# A minibinder against a DUF6265 protein

The surface this binder covers is mostly strand, bordered by loops, and mixes aromatic and aliphatic side chains with serines and arginines. It belongs to a DUF6265 domain-containing protein from Sphingomonadales. The binder has 63 residues and meets it mainly through three strands.

Target sequence: MRRFLVAAAALASAPAAAADFAWMSGCWQQTREDRWTEECWTVPRAGQLMGSGRSGDASGVRSFEFMRIAPGEDGVPVFWGAPGGSPAVPFRQVSTGAREVVFENPVHDFPTRVRYWRDGETLNAEISGREGTKSMSWRFVRM

Starting binder: MTKEELKKEAKKIFLEMLKEMGLEDANYEIYFWEIPDGKSIQAFLNFIDKKGEKDPMPINIRA

Folding the sequences together gives this model.
């Protein structure tokens, strides 16, 4: 009389979740003397984060922008940048890491690239033109 | 205002800011994010601060 061996199927650990950009969430600032820059991002919901930025000095606010990260039609994340509340410009994700993301729009005049990454407790942002020219960056700490 | 007039206004504002900081003779760069509505731009001043580091400063300009 042969006994059946019931092999318990071990559930494989799920692969690490795709980047959901939760590491960007919160409000962030950089200050240099009287100049300041702020960025705030919501927690992700269904892959969407809404963001806002503003910059200024002792005289007041000099710029603002609205931003959004959300899945594009094919599921690849897209960053939408809307300086001054203008119609948003899309930048498609081209690379990602544990706490890093690069978005690009190669047909935009400037910028063509937007990059975010964490370094320790900081959030870093960089914009640049074609081939990494005209780069500008901010190093934010939590507000 | 035209796109070129908006850029000229941004450059004027940035030169006044550099003068107030005592940096009118410093190295700097100016870049533009042009808005298709023809009535606004975002301009960026990227200058060398007193510590020798690049320091970006954006402004929005609307006609």
């Amino acid at each position: 009389m042969r006994r059946f061996l019931v092999a318990a199927a071990a559930l494989a650990s799920a692969p690490a979740a795709a980047a959901d950009f939760a590491w960007m969430s919160g409000c962030w600032q950089q200050t240099r003397e009287d100049r300041w820059t702020e960025e705030c991002w919501t927690v992700p919901r269904a892959g969407q984060l809404m963001g806002s930025g503003r910059s200024g000095d002792a005289s007041g606010v000099r710029s603002f922008e609205f931003m959004r990260i959300a899945p594009g039609e094919d599921g690849v994340p897209v960053f939408w940048g809307a300086p001054g509340g203008s119609p948003a410009v899309p930048f498609r994700q081209v690379s990602t890491g544990a706490r890093e993301v690069v978005f690009e729009n190669p047909v935009h005049d400037f910028p063509t690239r937007v990059r975010y990454w964490r370094d320790g407790e900081t959030l870093n942002a960089e914009i640049s033109g074609r081939e990494g020219t005209k780069s500008m960056s901010w190093r934010f700490v939590r507000m | 205002m035209t796109k070129e007039e908006l850029k000229k206004e941004a450059k004027k504002i940035f030169l006044e800011m550099l003068k107030e900081m005592g940096l009118e003779d410093a190295n700097y760069e100016i870049y533009f994010w042009e808005i298709p509505d023809g009535k606004s731009i975002q301009a960026f001043l990227n200058f060398i601060d007193k510590k020798g580091e690049k320091d970006p400063m954006p402004i929005n300009i609307r006609a």

All structures and outcomes here are computed, with nothing measured in a laboratory. Every edit is in the binder, and each variant is built from and compared with the current lead, initially the starting design.

## 1. N46Q

With N46Q, computed binding goes down sharply. Asn46, in the binder's second strand, rests against target Met136. Glutamine keeps the amide and adds a methylene, yet the variant has no reliable pose. The original contact does not explain so large an effect.

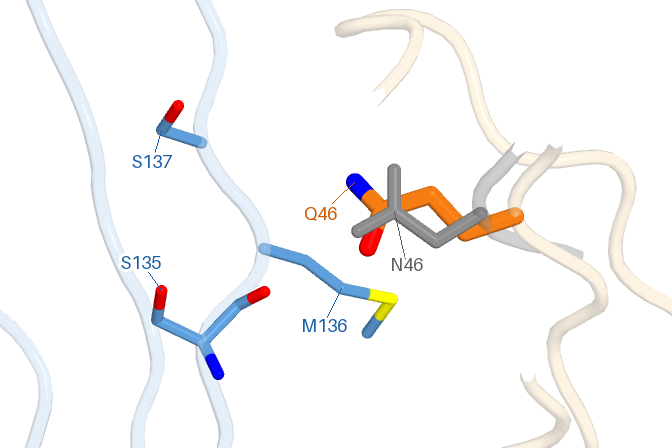
N46Q near target Ser135, Met136 and Ser137, with the old side chain gray, the new one orange and target residues blue. Here and below, any dashes link polar atoms that lie close in one sampled model; the text goes by what most predictions agree on, which may be fewer bonds.

## 2. I35A

I35A is computed to be unfavorable. The binder's loop residue Ile35 lies against target Pro83 and Ser86, whereas alanine only grazes Ser86. New contacts, including binder Pro36 with target Pro87 and Val89, apparently do not repay the lost nonpolar bulk.

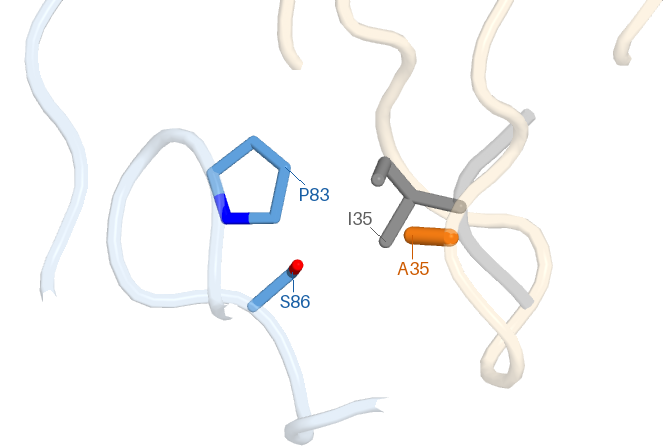
I35A beside target Pro83 and Ser86.

## 3. W33F, Q42M and M57L

Together, W33F, Q42M and M57L send computed binding far down. Binder Trp33 nestles among target Gly81, Pro83, Val89, Phe91, His108 and Pro111, Gln42 hydrogen-bonds to target Glu65, and Met57 touches target Gly56 and Arg62. A smaller ring and a lost amide could both hurt, but no dependable pose emerges and the edits cannot be separated.

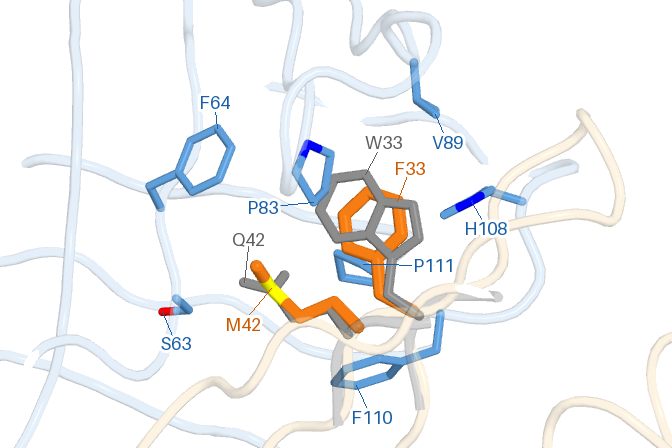
W33F and Q42M among target Ser63, Phe64, Pro83, Val89, His108, Phe110 and Pro111.

## 4. F44L

Computed binding drops steeply with F44L. From the binder's second strand, Phe44 reaches target Phe110, Ile127 and Met136, while leucine retains only Met136. This hydrophobic patch seems to need the breadth of a ring.

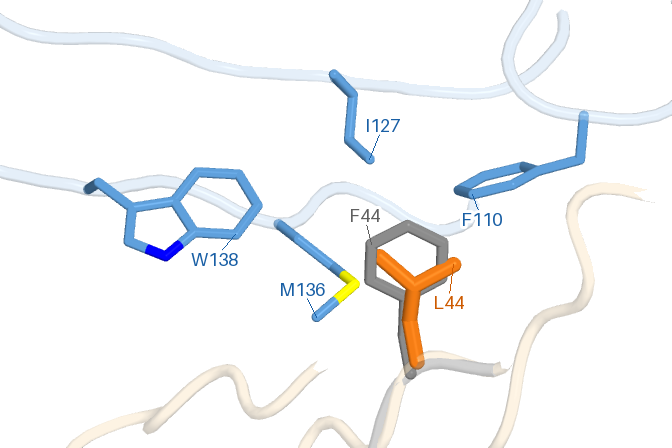
F44L facing target Phe110, Ile127, Met136 and Trp138.

## 5. E34F

E34F is computed to be strongly unfavorable. Glu34, in the binder's first strand, sits near the like charge of target Asp109, so removing it might seem helpful. The phenylalanine variant, however, cannot be placed with confidence, and the contacts offer no explanation.

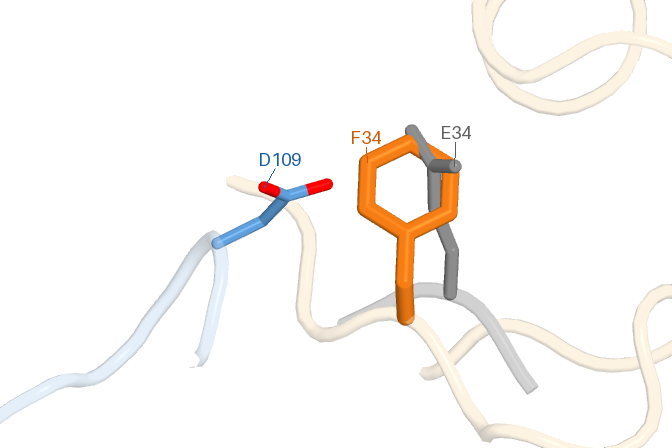
E34F near target Asp109.

## 6. F44M

Under F44M, computed binding goes down a long way, and the pose becomes uncertain. Methionine is hydrophobic and flexible but, like leucine, lacks a flat face to lay across target Phe110, Ile127 and Met136. Both results suggest that shape matters here.

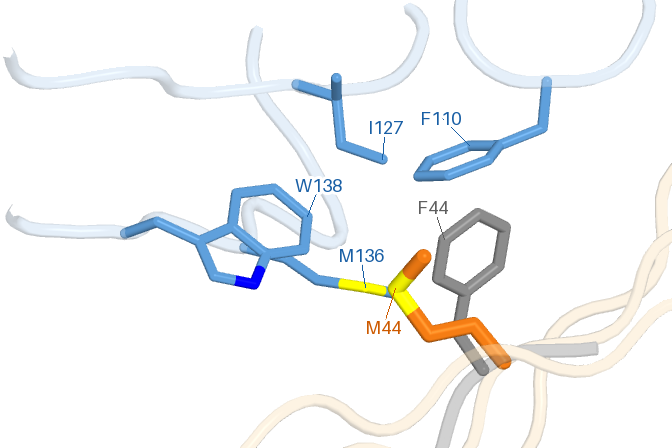
F44M with target Phe110, Ile127, Met136 and Trp138.

## 7. I35T, M57L and N60L

The combination of I35T, M57L and N60L is computed to be highly unfavorable. In the current lead, binder Asn60 pairs backbone to backbone with target Arg62 and hydrogen-bonds to the backbone of target Phe64. Leucine has no polar side chain to offer there, and threonine makes the loop less hydrophobic. Without a trustworthy pose, no single edit can be blamed.

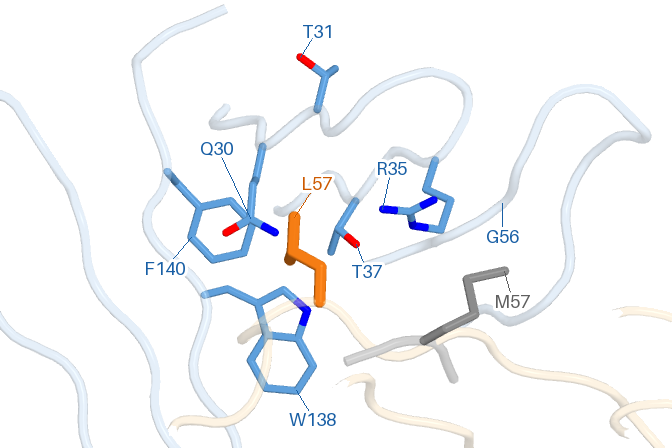
M57L laid onto the earlier design's pose, near target Gln30, Arg35, Gly56 and Trp138.

## 8. M17L, F44E and I59L

Computed binding falls heavily with M17L, F44E and I59L. The binder's helical Met17 only brushes target Asp57 and Arg62, while Ile59 leans on that arginine. Placing a carboxylate in the hydrophobic site of binder Phe44 is a plausible cause, though it is not isolated and the complex is poorly defined.

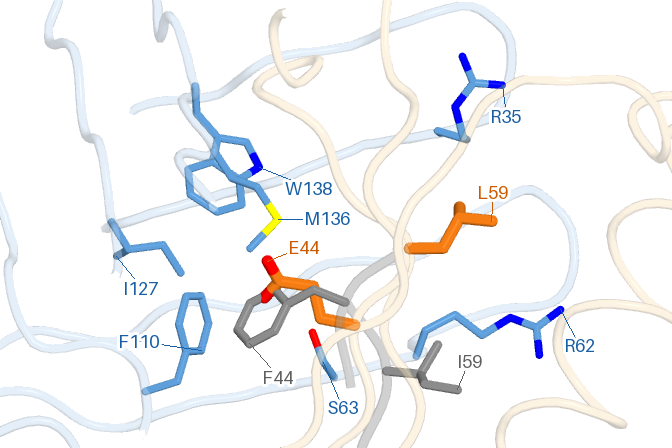
F44E and I59L laid onto the earlier design's pose, near target Arg62, Phe110, Ile127 and Met136.

## 9. Y31L, N46Q and R62K

Y31L, N46Q and R62K together are computed to be very unfavorable. Leucine at binder position 31 keeps target Lys134 and Met136 but loses the tyrosine's contact with Phe110. Binder Gln46 hydrogen-bonds to the backbone of target Ser135, and binder Lys62, like the arginine before it, skims target Gly84. Uncovering Phe110 may be costly, but N46Q also fared badly alone.

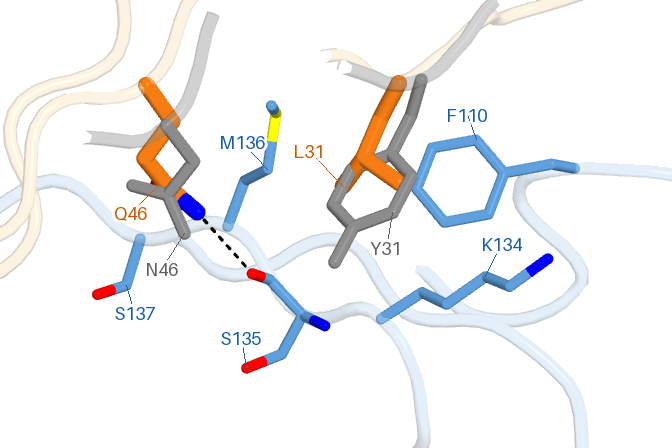
Y31L and N46Q beside target Phe110, Lys134, Ser135, Met136 and Ser137.

## 10. P58V

With P58V, computed binding goes up. Pro58, in the binder's third strand, touches target Ser55 and Ser63. Valine keeps the Ser63 contact, and binder Met17 settles against target Arg62. Valine favors strand geometry and has the backbone NH that proline lacks, which may explain the gain. This variant becomes the current lead.

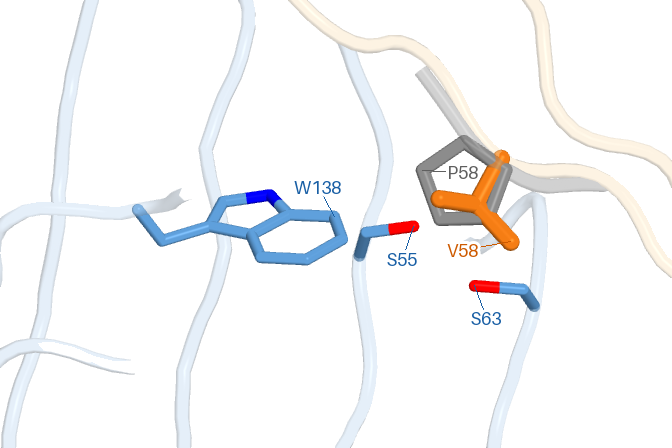
P58V near target Ser55, Ser63 and Trp138.

## 11. F32W, I35S and I59Y

Adding F32W, I35S and I59Y takes computed binding down markedly. On the binder, Trp32 makes no persistent contact, Ser35 hardly reaches target Ser86, and Tyr59 stays against target Arg62. The unedited Trp33 loses target Val89 and Pro111, and Asp55 loses its salt bridge to target Arg32, suggesting that the damage spreads beyond the edited sites.

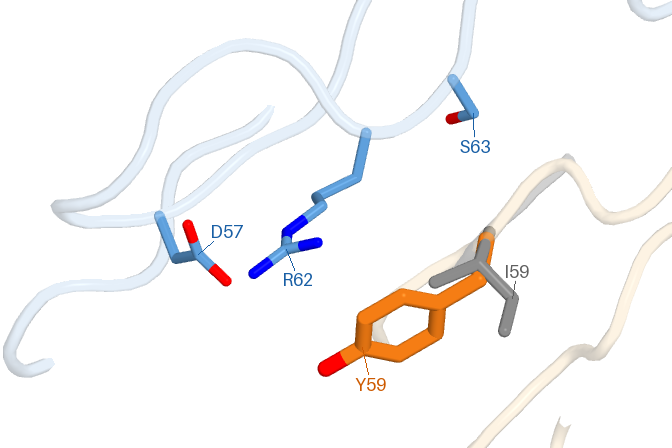
I59Y beside target Asp57, Arg62 and Ser63.

## 12. F32S, Q42N and D55N

F32S, Q42N and D55N are jointly computed to be deeply unfavorable. The edits remove a ring that grazes target Phe110, shorten the side chain beside target Pro83, and neutralize binder Asp55, which forms salt bridges with target Arg32 and Arg35. The lost charge may matter, but no clear pose remains to check this.

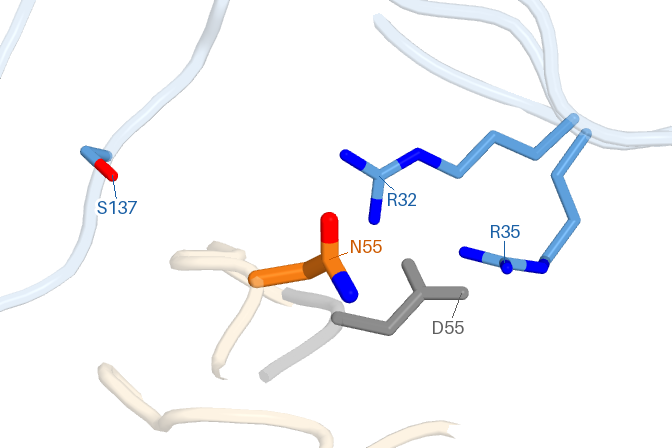
D55N laid onto the earlier design's pose, near target Arg32, Arg35 and Ser137.

## 13. W33K, M57D and V58Q

Computed binding plunges with W33K, M57D and V58Q, and no convincing pose survives. All three replace hydrophobic binder residues with charged or polar ones. Lysine seems ill suited to the largely nonpolar pocket of binder Trp33, although the changes beside target Arg35 and Ser63 may contribute.

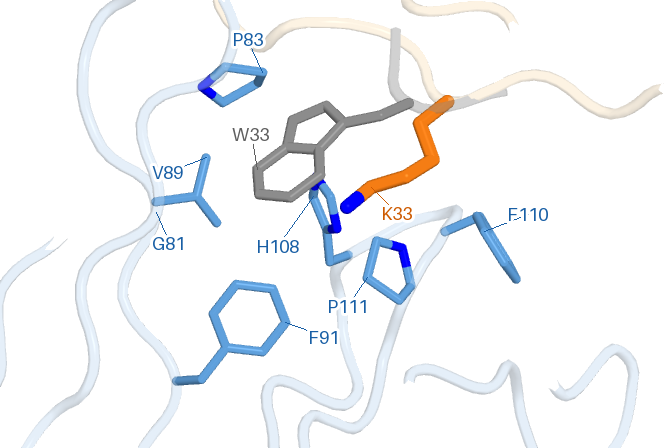
W33K laid onto the earlier design's pose, among target Pro83, Val89, Phe91, His108 and Pro111.

## 14. E34M, I35K and N46D

For E34M, I35K and N46D together, computed binding goes down by a wide margin. On the binder, Met34 finds no steady partner, Lys35 only skirts target Pro83, Gly84 and Ser86, and Asp46 lacks the current lead's hydrogen bond to the target Ser135 backbone. Binder Trp33 also loses target Val89, Pro111 and its hydrogen bond to His108, so a disturbed pocket may be part of the cost.

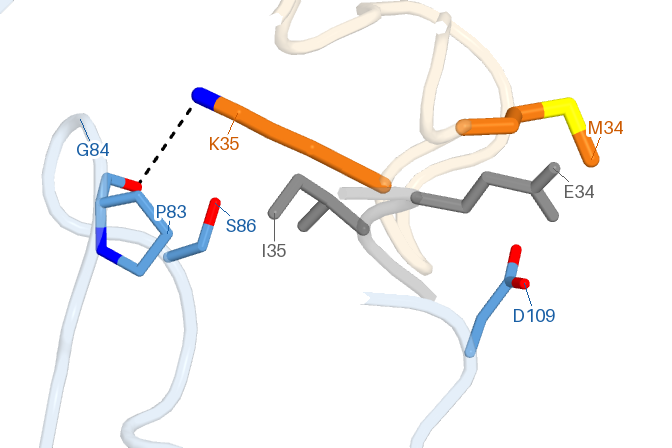
I35K and E34M near target Pro83, Gly84, Ser86 and Asp109.

## 15. W33A

W33A alone is computed to be severely unfavorable. Alanine touches only target Phe110, giving up the indole's pocket and its hydrogen bond to target His108, while binder Ile35 loses target Ser86. The result supports a role for the tryptophan as an anchor.

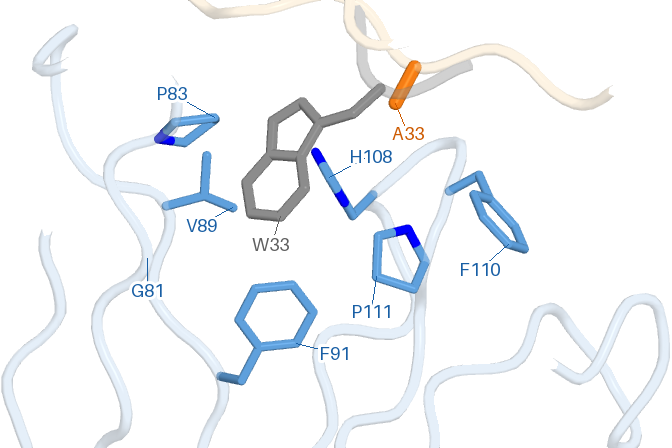
W33A among target Gly81, Pro83, Val89, Phe91, His108, Phe110 and Pro111.

## 16. I59W

I59W drives computed binding well down. Tryptophan still lies against target Arg62, but binder Met17 no longer does. The large ring may upset how the binder's helix and third strand share that arginine.

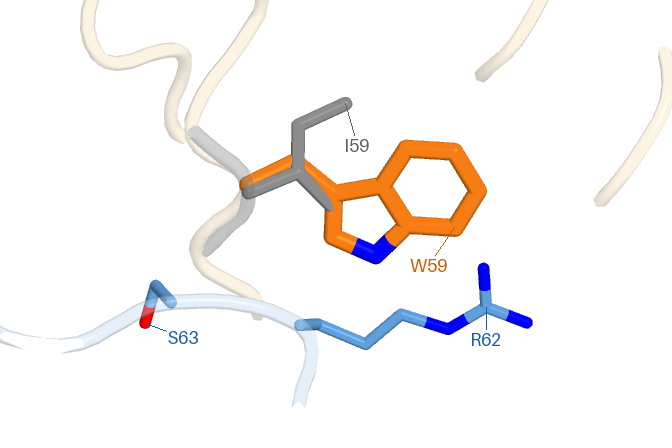
I59W beside target Arg62 and Ser63.

## 17. I59D

With I59D, computed binding again goes down greatly. Aspartate might be expected to pair with target Arg62, yet no secure pose results. Taken with the other replacements, this suggests that the site prefers isoleucine's compact, strand-favoring shape to extra bulk or complementary charge.

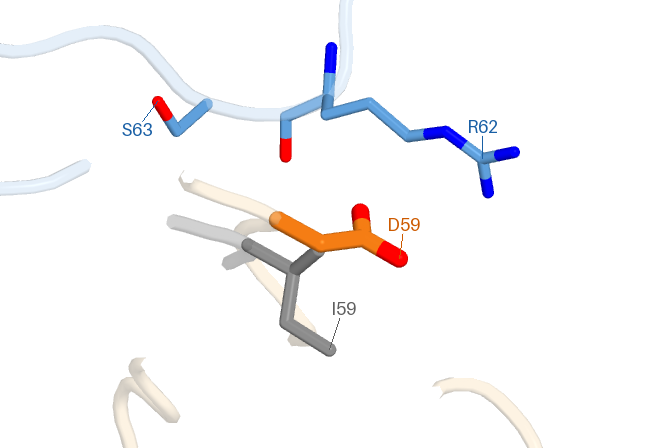
I59D laid onto the earlier design's pose, beside target Arg62 and Ser63.

## 18. N27E, N46Q and F47Y

N27E, N46Q and F47Y together are computed to be favorable. Binder Tyr47 hydrogen-bonds to target Arg35, which phenylalanine merely touched, and binder Asp49 gains a salt bridge with target Arg32. Binder Gln46 keeps the asparagine's contacts with target Ser135 and Met136, while the loop residue Glu27 has no steady target partner.

The added polar contacts may account for the gain, but no edit is isolated. N46Q was unfavorable in the starting design, so its effect may depend on context. All three edits are kept.

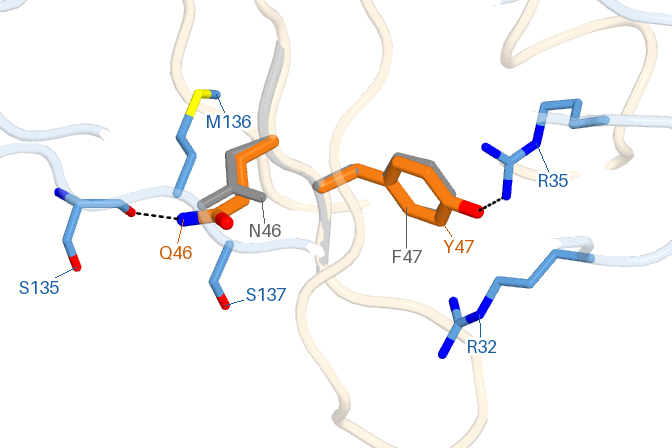
N46Q and F47Y with target Arg32, Arg35, Ser135, Met136 and Ser137.

## The final design

The best design is variant 18, carrying N27E, N46Q, F47Y and P58V. Its computed binding is far above that of the start, and its interface is predicted with confidence.

Final binder: MTKEELKKEAKKIFLEMLKEMGLEDAEYEIYFWEIPDGKSIQAFLQYIDKKGEKDPMVINIRA

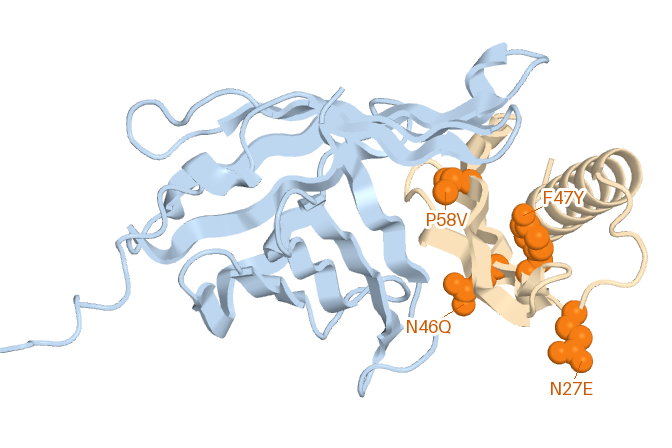
The final complex, with the target pale blue, the binder pale orange and side chains that differ from the start as orange spheres.

## What this target wants

The predictions favor aromatic anchors: binder Trp33 in the pocket around target Pro83, Val89 and His108, and binder Phe44 over target Phe110, Ile127 and Met136. Binder Ile35 supports them from the loop, and Tyr31 probably helps cover Phe110.

Along the binder's third strand, they favor branched hydrophobic residues, with Val58 beside target Ser63 and Ile59 against target Arg62. The polar contacts rest on less direct evidence. Binder Tyr47, Asp49 and Asp55 engage target Arg32 and Arg35, while the amides at binder positions 42, 46 and 60 make hydrogen bonds across the interface.

The predictions argue against shrinking the anchors or Ile35, placing a large ring or an acid at binder position 59, and swapping binder Glu34 for phenylalanine simply to remove a like charge.